# Nanobody design against a Cytophagales response regulator

The target is a response regulator from Cytophagales, possibly a single domain of it.

Target sequence: MDKKSVLVVDDERDICMILSAMLEKKGFDVSVAYSHETAEKIIDEIKNKSIAFIDINLPDGDGYSLATRLKKKSNDAIVYLISARETPEDSDLKQSMADGFISKPFSKKEIFEAINNEEL

Starting nanobody, numbered sequentially along the chain: QVQLQESGGGLVQPGGSLRLSCAASGRLDSDALESWFRQAPGKEREFVATAFLDMDEVFYADSVQGRFTVSRDNAKNTVYLQMNSLKPEDTAVYYCAIFNLSVKLGYTSYWGQGTQVTVSS

Here is the predicted structure of the unmutated complex.
Amino acid sequence: MDKKSVLVVDDERDICMILSAMLEKKGFDVSVAYSHETAEKIIDEIKNKSIAFIDINLPDGDGYSLATRLKKKSNDAIVYLISARETPEDSDLKQSMADGFISKPFSKKEIFEAINNEEL
Amino acid sequence: QVQLQESGGGLVQPGGSLRLSCAASGRLDSDALESWFRQAPGKEREFVATAFLDMDEVFYADSVQGRFTVSRDNAKNTVYLQMNSLKPEDTAVYYCAIFNLSVKLGYTSYWGQGTQVTVSS
Repeated sequence: MDKKSVLVVDDERDICMILSAMLEKKGFDVSVAYSHETAEKIIDEIKNKSIAFIDINLPDGDGYSLATRLKKKSNDAIVYLISARETPEDSDLKQSMADGFISKPFSKKEIFEAINNEEL
Repeated sequence: QVQLQESGGGLVQPGGSLRLSCAASGRLDSDALESWFRQAPGKEREFVATAFLDMDEVFYADSVQGRFTVSRDNAKNTVYLQMNSLKPEDTAVYYCAIFNLSVKLGYTSYWGQGTQVTVSS
């Protein structure tokens, strides 16, 4: 049985490494991208249902467009946007097609509750 | 502000053990992550281990799983990294770091100065 897939997109490498280790211990196959460009390549190759945690603010683009791209590539993907700034406007969240939003800094509870709420 | 002081590094033979300490001064938020990272010369810094303050669950890099153990002394506000079965590949500067996850303006990270671990015959 294939592992469930998680994509983490954040330019903060240390946080990505920490989150990756946490998710891998929970049995997920984790992919990480530190930039918009790299994330696009990973998204374009996604073949299985996936969960994604995508930082809105990336050095070479915004996470809203990545959320849209992933949802169009895999309609059943579950996408959470992450921001260190104020909560996004509801209209921006809806336009992105993201399923939810998580404030930075994120907690273990927030990440694992997002995963546990989805049947996968 | 939080200040971190690492200690316990040194020279050890392959198969040996060392225990690193990271003493924190200042207040830690209940959602803080206490982490260990390492950086070998000419390489990118890599993750070693992390845990929330309650130490309910500790997460390790695959390369150290089963050999390294994290523990905490709450009274001393100190986290430890027990390193057993050391290999030459473990040679690096080891850093403790704390990631404050409760600040709405973004995460704040605090880093120690690093302590050298050298595994050589």

All structures and binding outcomes here come from computation, and none has been measured.

## The CDR2 flank and the CDR3 loop

The first step makes two swaps in the binder, valine 58 to glutamate in CDR2 and valine 103 to isoleucine in CDR3. Predicted binding is weaker than for the starting design, so neither is kept. Locally, little changes: Glu58 retains the hydrogen bond from its backbone to target Lys25, and Ile103 only grazes target Lys104 and Pro105, as valine does. Elsewhere, binder Asp56 loses its salt bridge to target Lys108, Leu101 comes away from target Pro105, and Tyr107 loses its hydrogen bond to target Glu12. These losses may outweigh a new contact between binder Leu33 and target Ile18, but they cannot be assigned to either swap.

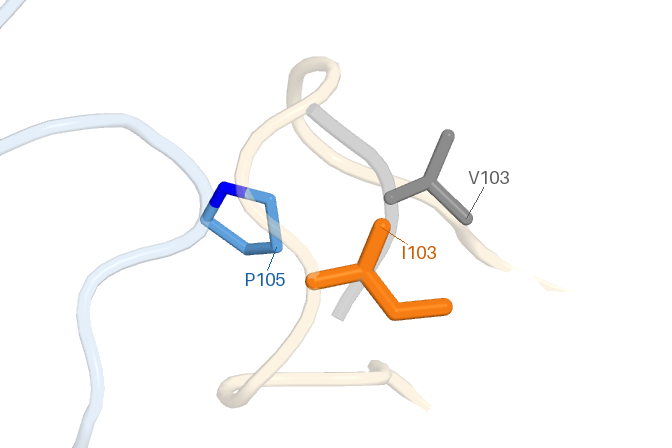
Valine 103 to isoleucine beside target Pro105, with the old side chain in gray, the new one in orange and the target in blue. The close-ups each come from a single predicted structure, whose polar contacts are dashed; the text counts only contacts that most of the models share.

Next, binder leucine 101 to arginine in CDR3 gives stronger predicted binding. Leucine rests against target Pro105 and Phe106. Arginine gives up Phe106 but stays on the proline and forms a salt bridge with target Glu110. Its long side chain suits a place where a nonpolar surface lies near an acid, since the stem can pack while the charged tip reaches farther. Binder Asp31 also gains contact with target Ser107, and binder Asp62 is no longer close to the like-charged target Glu24. The Arg101 variant becomes the best design so far.

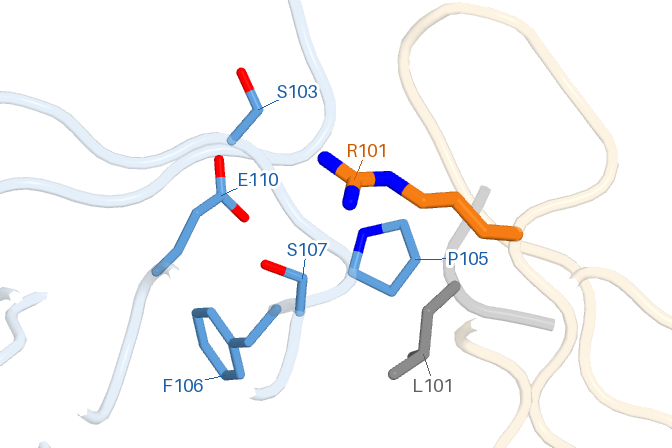
Leucine 101 to arginine, with target Pro105, Phe106 and Glu110 among the residues shown.

With valine 58 to threonine in CDR2, predicted binding is essentially unchanged. In the best design so far, Val58 has no stable contact with the target. Thr58 restores the backbone hydrogen bond to target Lys25, but binder Asp62 again sits near target Glu24. The gain and the repulsion may cancel, or both may matter little. Valine stays.

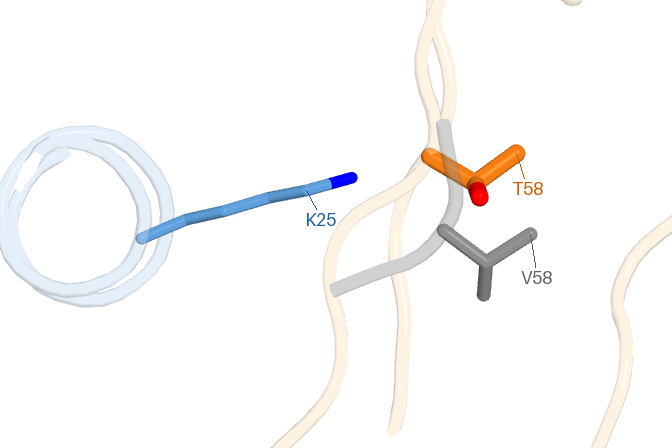
Valine 58 to threonine near target Lys25.

Changing binder arginine 101 to glutamate is predicted to be very damaging. Glutamate still lies against target Pro105, but it cannot pair with target Glu110 and instead brings a negative charge toward it. Binder Asp31 also leaves target Ser107, and binder Tyr107 loses its hydrogen bond to target Glu12. Packing on the proline is apparently not enough to make up for the reversed charge, and Arg101 is retained.

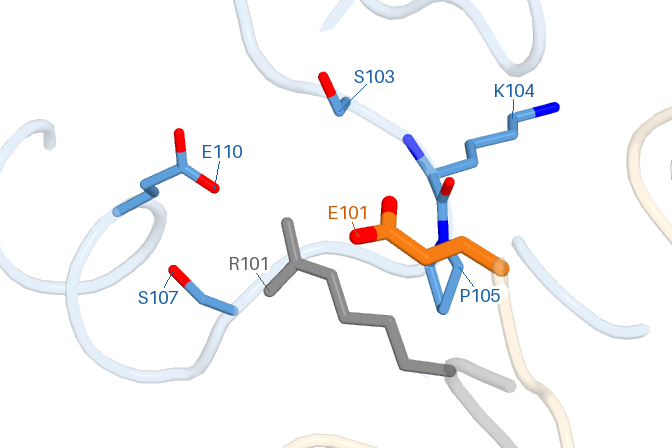
Arginine 101 to glutamate, shown with target residues including Pro105 and Glu110.

## The face over target Ile18 and Met22

Serine 35 to glycine, in the binder's CDR1, reduces predicted binding. Serine makes only a glancing contact with target Ile18, and glycine makes no lasting one. Two binder aromatics also lose packing, Phe47 with target Ile18 and Phe59 with target Ala21, although Arg101 picks up a hydrogen bond to target Ser103. The small serine side chain may help support the surface that meets this target helix. The swap is dropped.

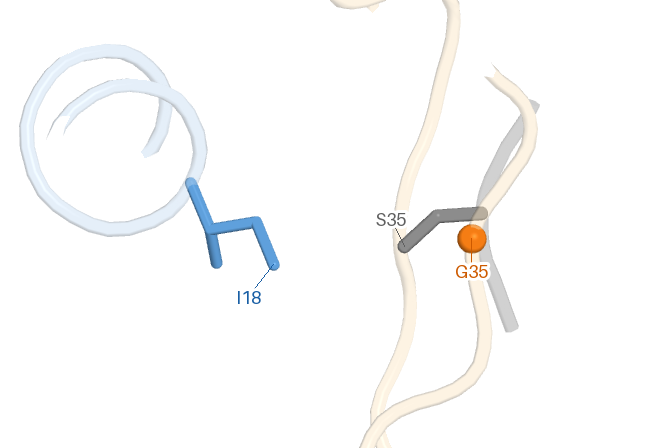
Serine 35 to glycine next to target Ile18.

The next step combines threonine 50 to leucine with phenylalanine 52 to lysine, both in CDR2. The result is a far poorer predicted binder and is set aside. Before the swaps, binder Thr50 sits against target Ile18, and Phe52 covers target Met22, Ser107 and Lys108. Afterward the binder cannot be placed reliably, so there are no new contacts to interpret. Leucine could crowd Ile18, and lysine removes an aromatic surface, but this step cannot separate their effects.

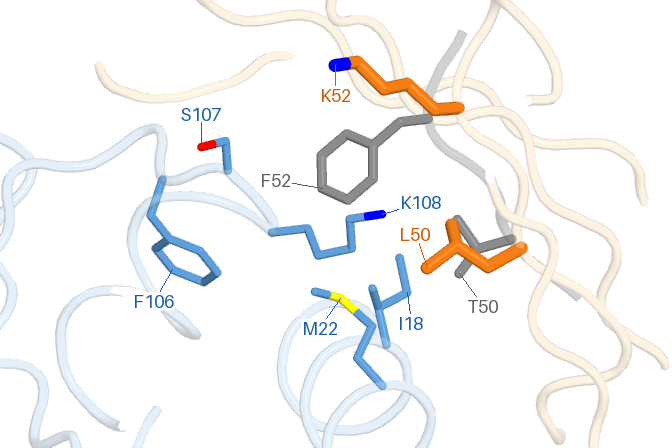
Threonine 50 to leucine and phenylalanine 52 to lysine, with target residues including Ile18, Met22 and Lys108.

## The target loop around Pro105

Phenylalanine 52 to arginine, paired with arginine 101 to histidine, comes out behind in the prediction. Binder Arg52 leaves target Met22 and Lys108, hydrogen-bonds to the backbone of target Pro105, and lies along Phe106 and Ser107. His101 stays on Pro105 and bonds to the backbone of target Lys104. Neither residue forms a salt bridge with target Glu110, which may explain part of the decline. Binder Asp56 also loses its salt bridge to target Lys108, while Glu57 and Phe59 settle against that lysine. Neither swap is taken from this step.

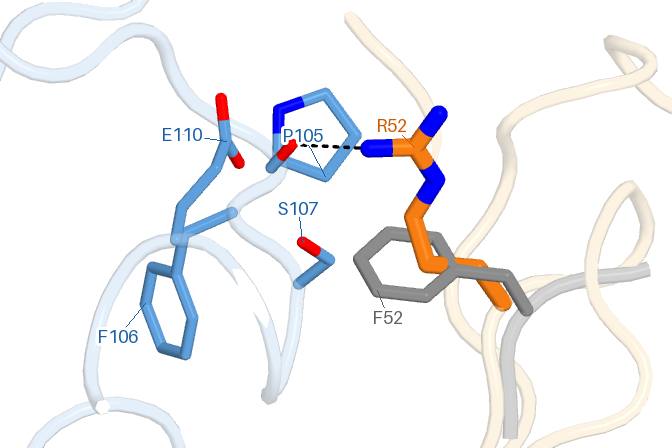
Phenylalanine 52 to arginine, with the old binder laid onto the new pose beside target Pro105, Phe106, Ser107 and Glu110.

Phenylalanine 52 to arginine is then combined with tyrosine 107 to leucine in CDR3, and predicted binding is improved. Arg52 again bonds to the backbone of target Pro105. This time it packs along the stretch from Pro105 to Ser107 and also forms a salt bridge with target Glu110. Binder Leu107 lacks the tyrosine's hydrogen bond to target Glu12, but keeps the packing against Glu12, Ile15, Lys104 and Pro105 and adds Ala84. A branched nonpolar side chain plausibly fits well among these residues.

Binder Leu33 moves from target Met22 to Pro105, and the salt bridge from binder Asp56 to target Lys108 is lost. Overall, the binder seems to lean more on the target loop. Neither swap can be credited alone, and both enter the best design so far.

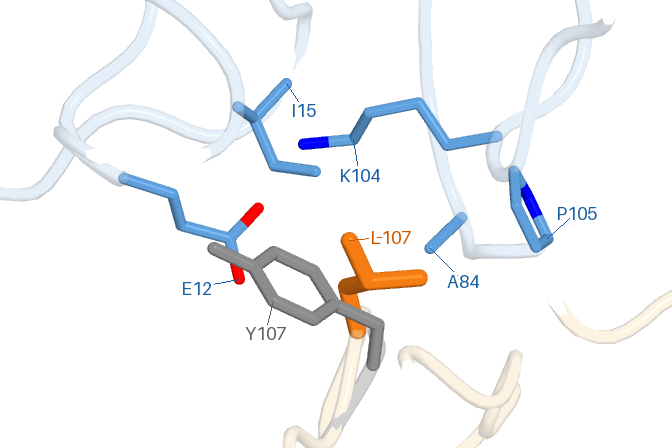
Tyrosine 107 to leucine, with the old binder laid onto the new pose among target Glu12, Ile15, Ala84, Lys104 and Pro105.

Two CDR3 swaps follow, asparagine 100 to serine and lysine 104 to glycine, and together they make a better predicted binder. The direct contacts hardly explain why. Ser100 just brushes target Pro105, where asparagine has no consistent contact, and binder position 104 only skims target Arg85 both before and after. Binder Arg101, however, trades hydrogen bonds to the backbone of target Ala84 and Arg85 for one to the backbone of target Lys104. Smaller side chains may let CDR3 settle differently, and removing a positive charge near Arg85 might help. Both swaps are carried forward.

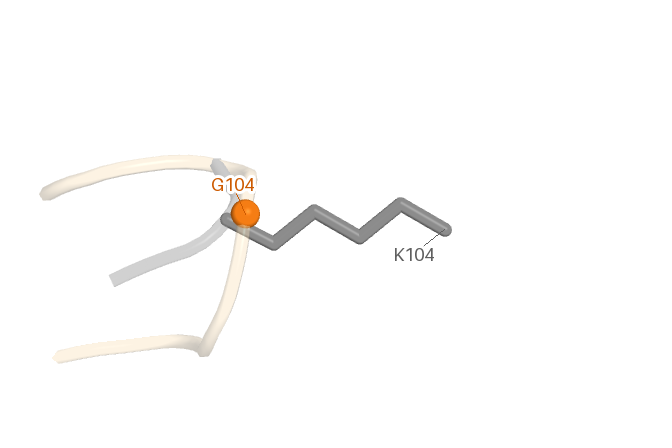
Lysine 104 to glycine in the binder, with no target residue close enough to be drawn.

Aspartate 31 to asparagine in CDR1, together with valine 58 to threonine, leaves predicted binding about the same. Binder residue 31 remains at the fringe of target Pro105. Where Val58 scarcely reaches target Lys108, Thr58 hydrogen-bonds to it through the backbone. Binder Arg52 gains a hydrogen bond to the backbone of target Phe106, but loses its packing there and its salt bridge to Glu110. The exchange appears roughly even, and the swaps are not adopted.

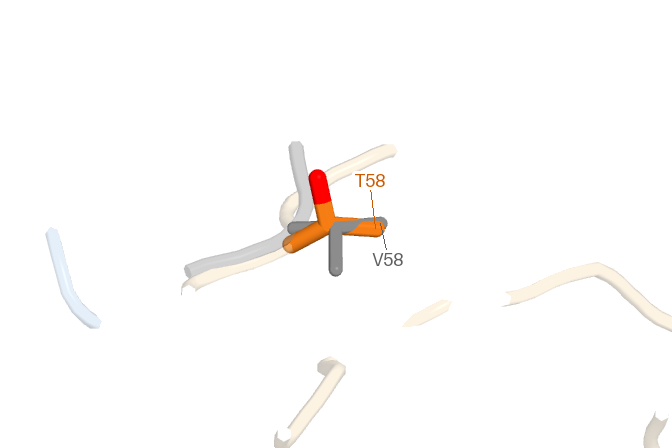
Valine 58 to threonine, with no target residue near enough to be shown.

Predicted binding is much weaker when binder arginine 101 is changed to tyrosine. In the best design so far, Arg101 rests on target Ala84 and bonds to the backbone of target Lys104. The tyrosine variant yields no dependable model of the complex. A broad, rigid ring may be unable to follow the path of the flexible arginine, and it lacks the positive charge. Arg101 stays, though its role has evidently shifted since it first paired with target Glu110.

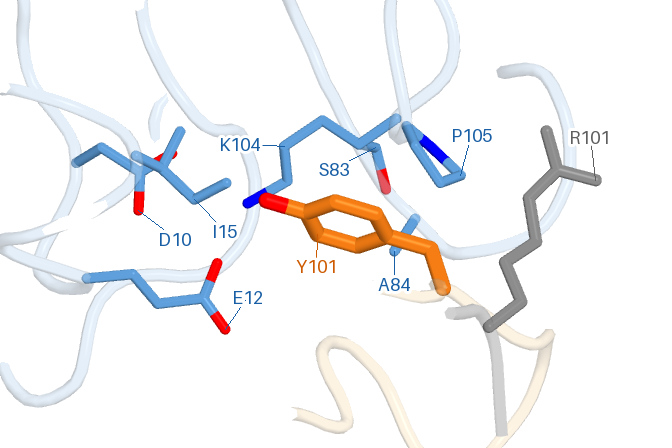
Arginine 101 to tyrosine, laid onto the earlier design's pose near target residues including Ala84, Lys104 and Pro105.

The combination of arginine 52 to isoleucine and leucine 107 to threonine falls far behind in the prediction. Binder Ile52 packs on target Met22 and Lys108, but can offer neither the side-chain hydrogen bond to Pro105 nor the salt bridge to Glu110. The smaller, more polar Thr107 loses target Ile15 and Pro105 and makes only faint contact with Glu12, Ala84 and Lys104. New packing of binder Leu33 and Phe99 on target Ile18 does not appear to compensate. Either swap could account for much of the loss, and both are discarded.

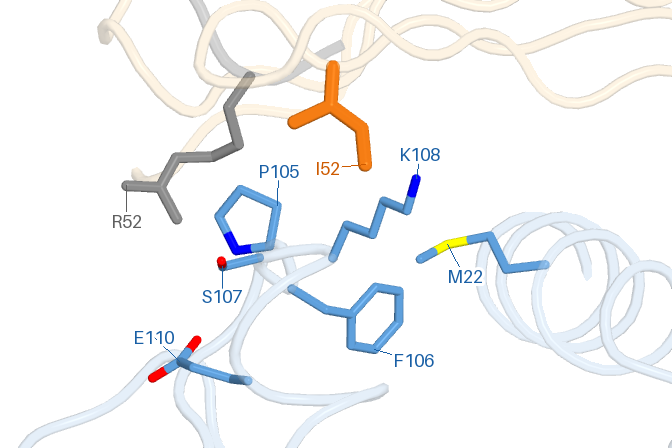
Arginine 52 to isoleucine, with target Met22, the stretch from Pro105 to Lys108, and Glu110.

Arginine 52 to lysine, on its own, is predicted to be tolerated, with no clear gain or loss. Binder Lys52 reproduces the hydrogen bond to the backbone of target Pro105, the packing from Pro105 to Ser107, and the salt bridge with Glu110. In this design, the position seems to call for a long, positive hydrogen-bond donor, which either residue supplies. This also suggests that leucine 50 contributes to the earlier loss with Lys52, although the surrounding residues differ there. Arg52 remains.

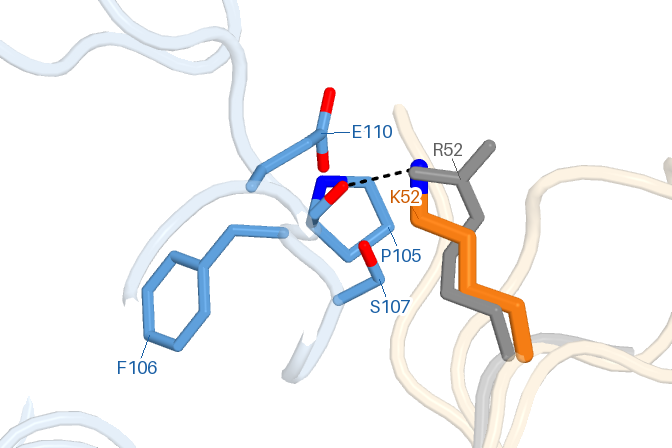
Arginine 52 to lysine beside target Pro105, Phe106, Ser107 and Glu110.

## Binder positions 35 and 56 in CDR1 and CDR2

Serine 35 to lysine sharply reduces predicted binding. Binder Ser35 lies just within reach of target Ile18, whereas the lysine variant has no trustworthy placement on the target. A long, charged side chain probably fits badly so close to this nonpolar patch. Taken with the glycine result, this suggests that the site suits a side chain that is present but small. Serine is kept.

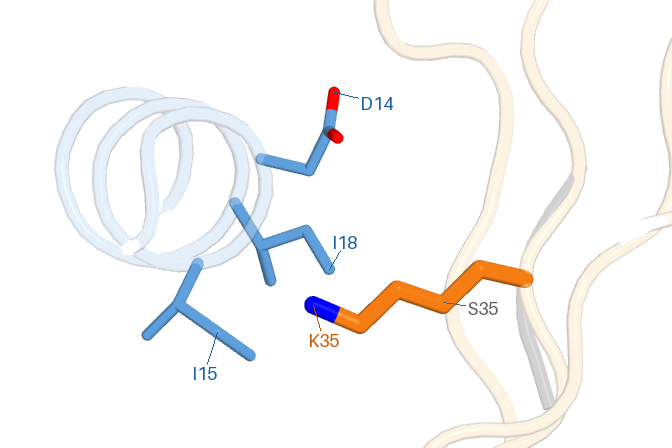
Serine 35 to lysine, laid onto the earlier design's pose near target Asp14, Ile15 and Ile18.

For aspartate 56 to proline in CDR2, predicted binding is effectively unchanged. Binder Asp56 no longer pairs with target Lys108 in the best design so far, and proline makes no persistent contact either. The loop apparently accepts the stiffer backbone without benefiting from it, so aspartate stays.

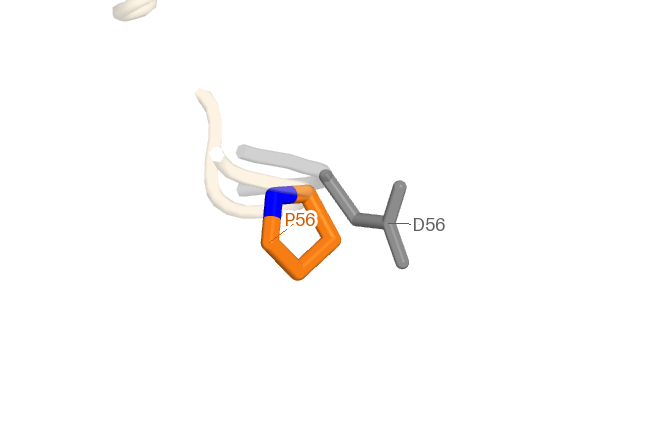
Aspartate 56 to proline, with no target residue close enough to appear.

## The complete interface

The best design overall carries five swaps: phenylalanine 52 to arginine, asparagine 100 to serine, leucine 101 to arginine, lysine 104 to glycine and tyrosine 107 to leucine. Its predicted binding is far stronger than that of the starting design, and its interface is modelled with confidence.

Final nanobody: QVQLQESGGGLVQPGGSLRLSCAASGRLDSDALESWFRQAPGKEREFVATARLDMDEVFYADSVQGRFTVSRDNAKNTVYLQMNSLKPEDTAVYYCAIFSRSVGLGLTSYWGQGTQVTVSS

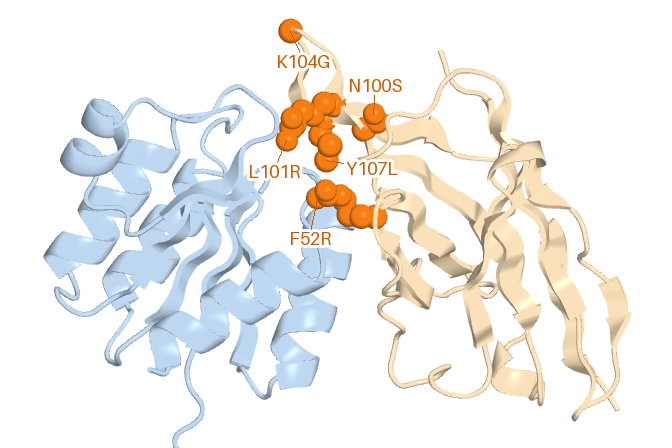
The whole final complex, with the target in pale blue, the binder in pale orange and the side chains that differ from the start as orange spheres.

## What the target wants from a binder

The predictions favor a binder that covers two neighboring surfaces. One is the helix running through target Asp14, Ile15, Met17, Ile18, Ala21, Met22 and Lys25. Binder Phe37, Phe47, Phe59, Phe99 and Trp111 provide a largely aromatic face against it, with Thr50 on Ile18. Salt bridges join binder Arg45 to target Asp14 and binder Asp62 to target Lys25. Of these binder residues only Thr50 is ever swapped, so their importance is inferred mainly from the models.

The other surface is the target loop from Lys104 to Ser107, with Ala84 and Glu110 nearby. Here the predictions favor arginine or lysine at binder position 52, to pack along the loop, bond to its backbone and pair with Glu110. They favor arginine at 101 over leucine, glutamate or tyrosine. Nonpolar leucine at binder position 107 and small residues at 100 and 104 belong to the favored design, though each is tested only alongside another swap.

The predictions argue against an acid or tyrosine at binder position 101, against glycine or lysine at 35, and against combining a nonpolar isoleucine at 52 with a small, polar threonine at 107. Leucine at 50 is also suspect. Asparagine at 31, proline at 56 and threonine at 58 offer no predicted advantage as tested.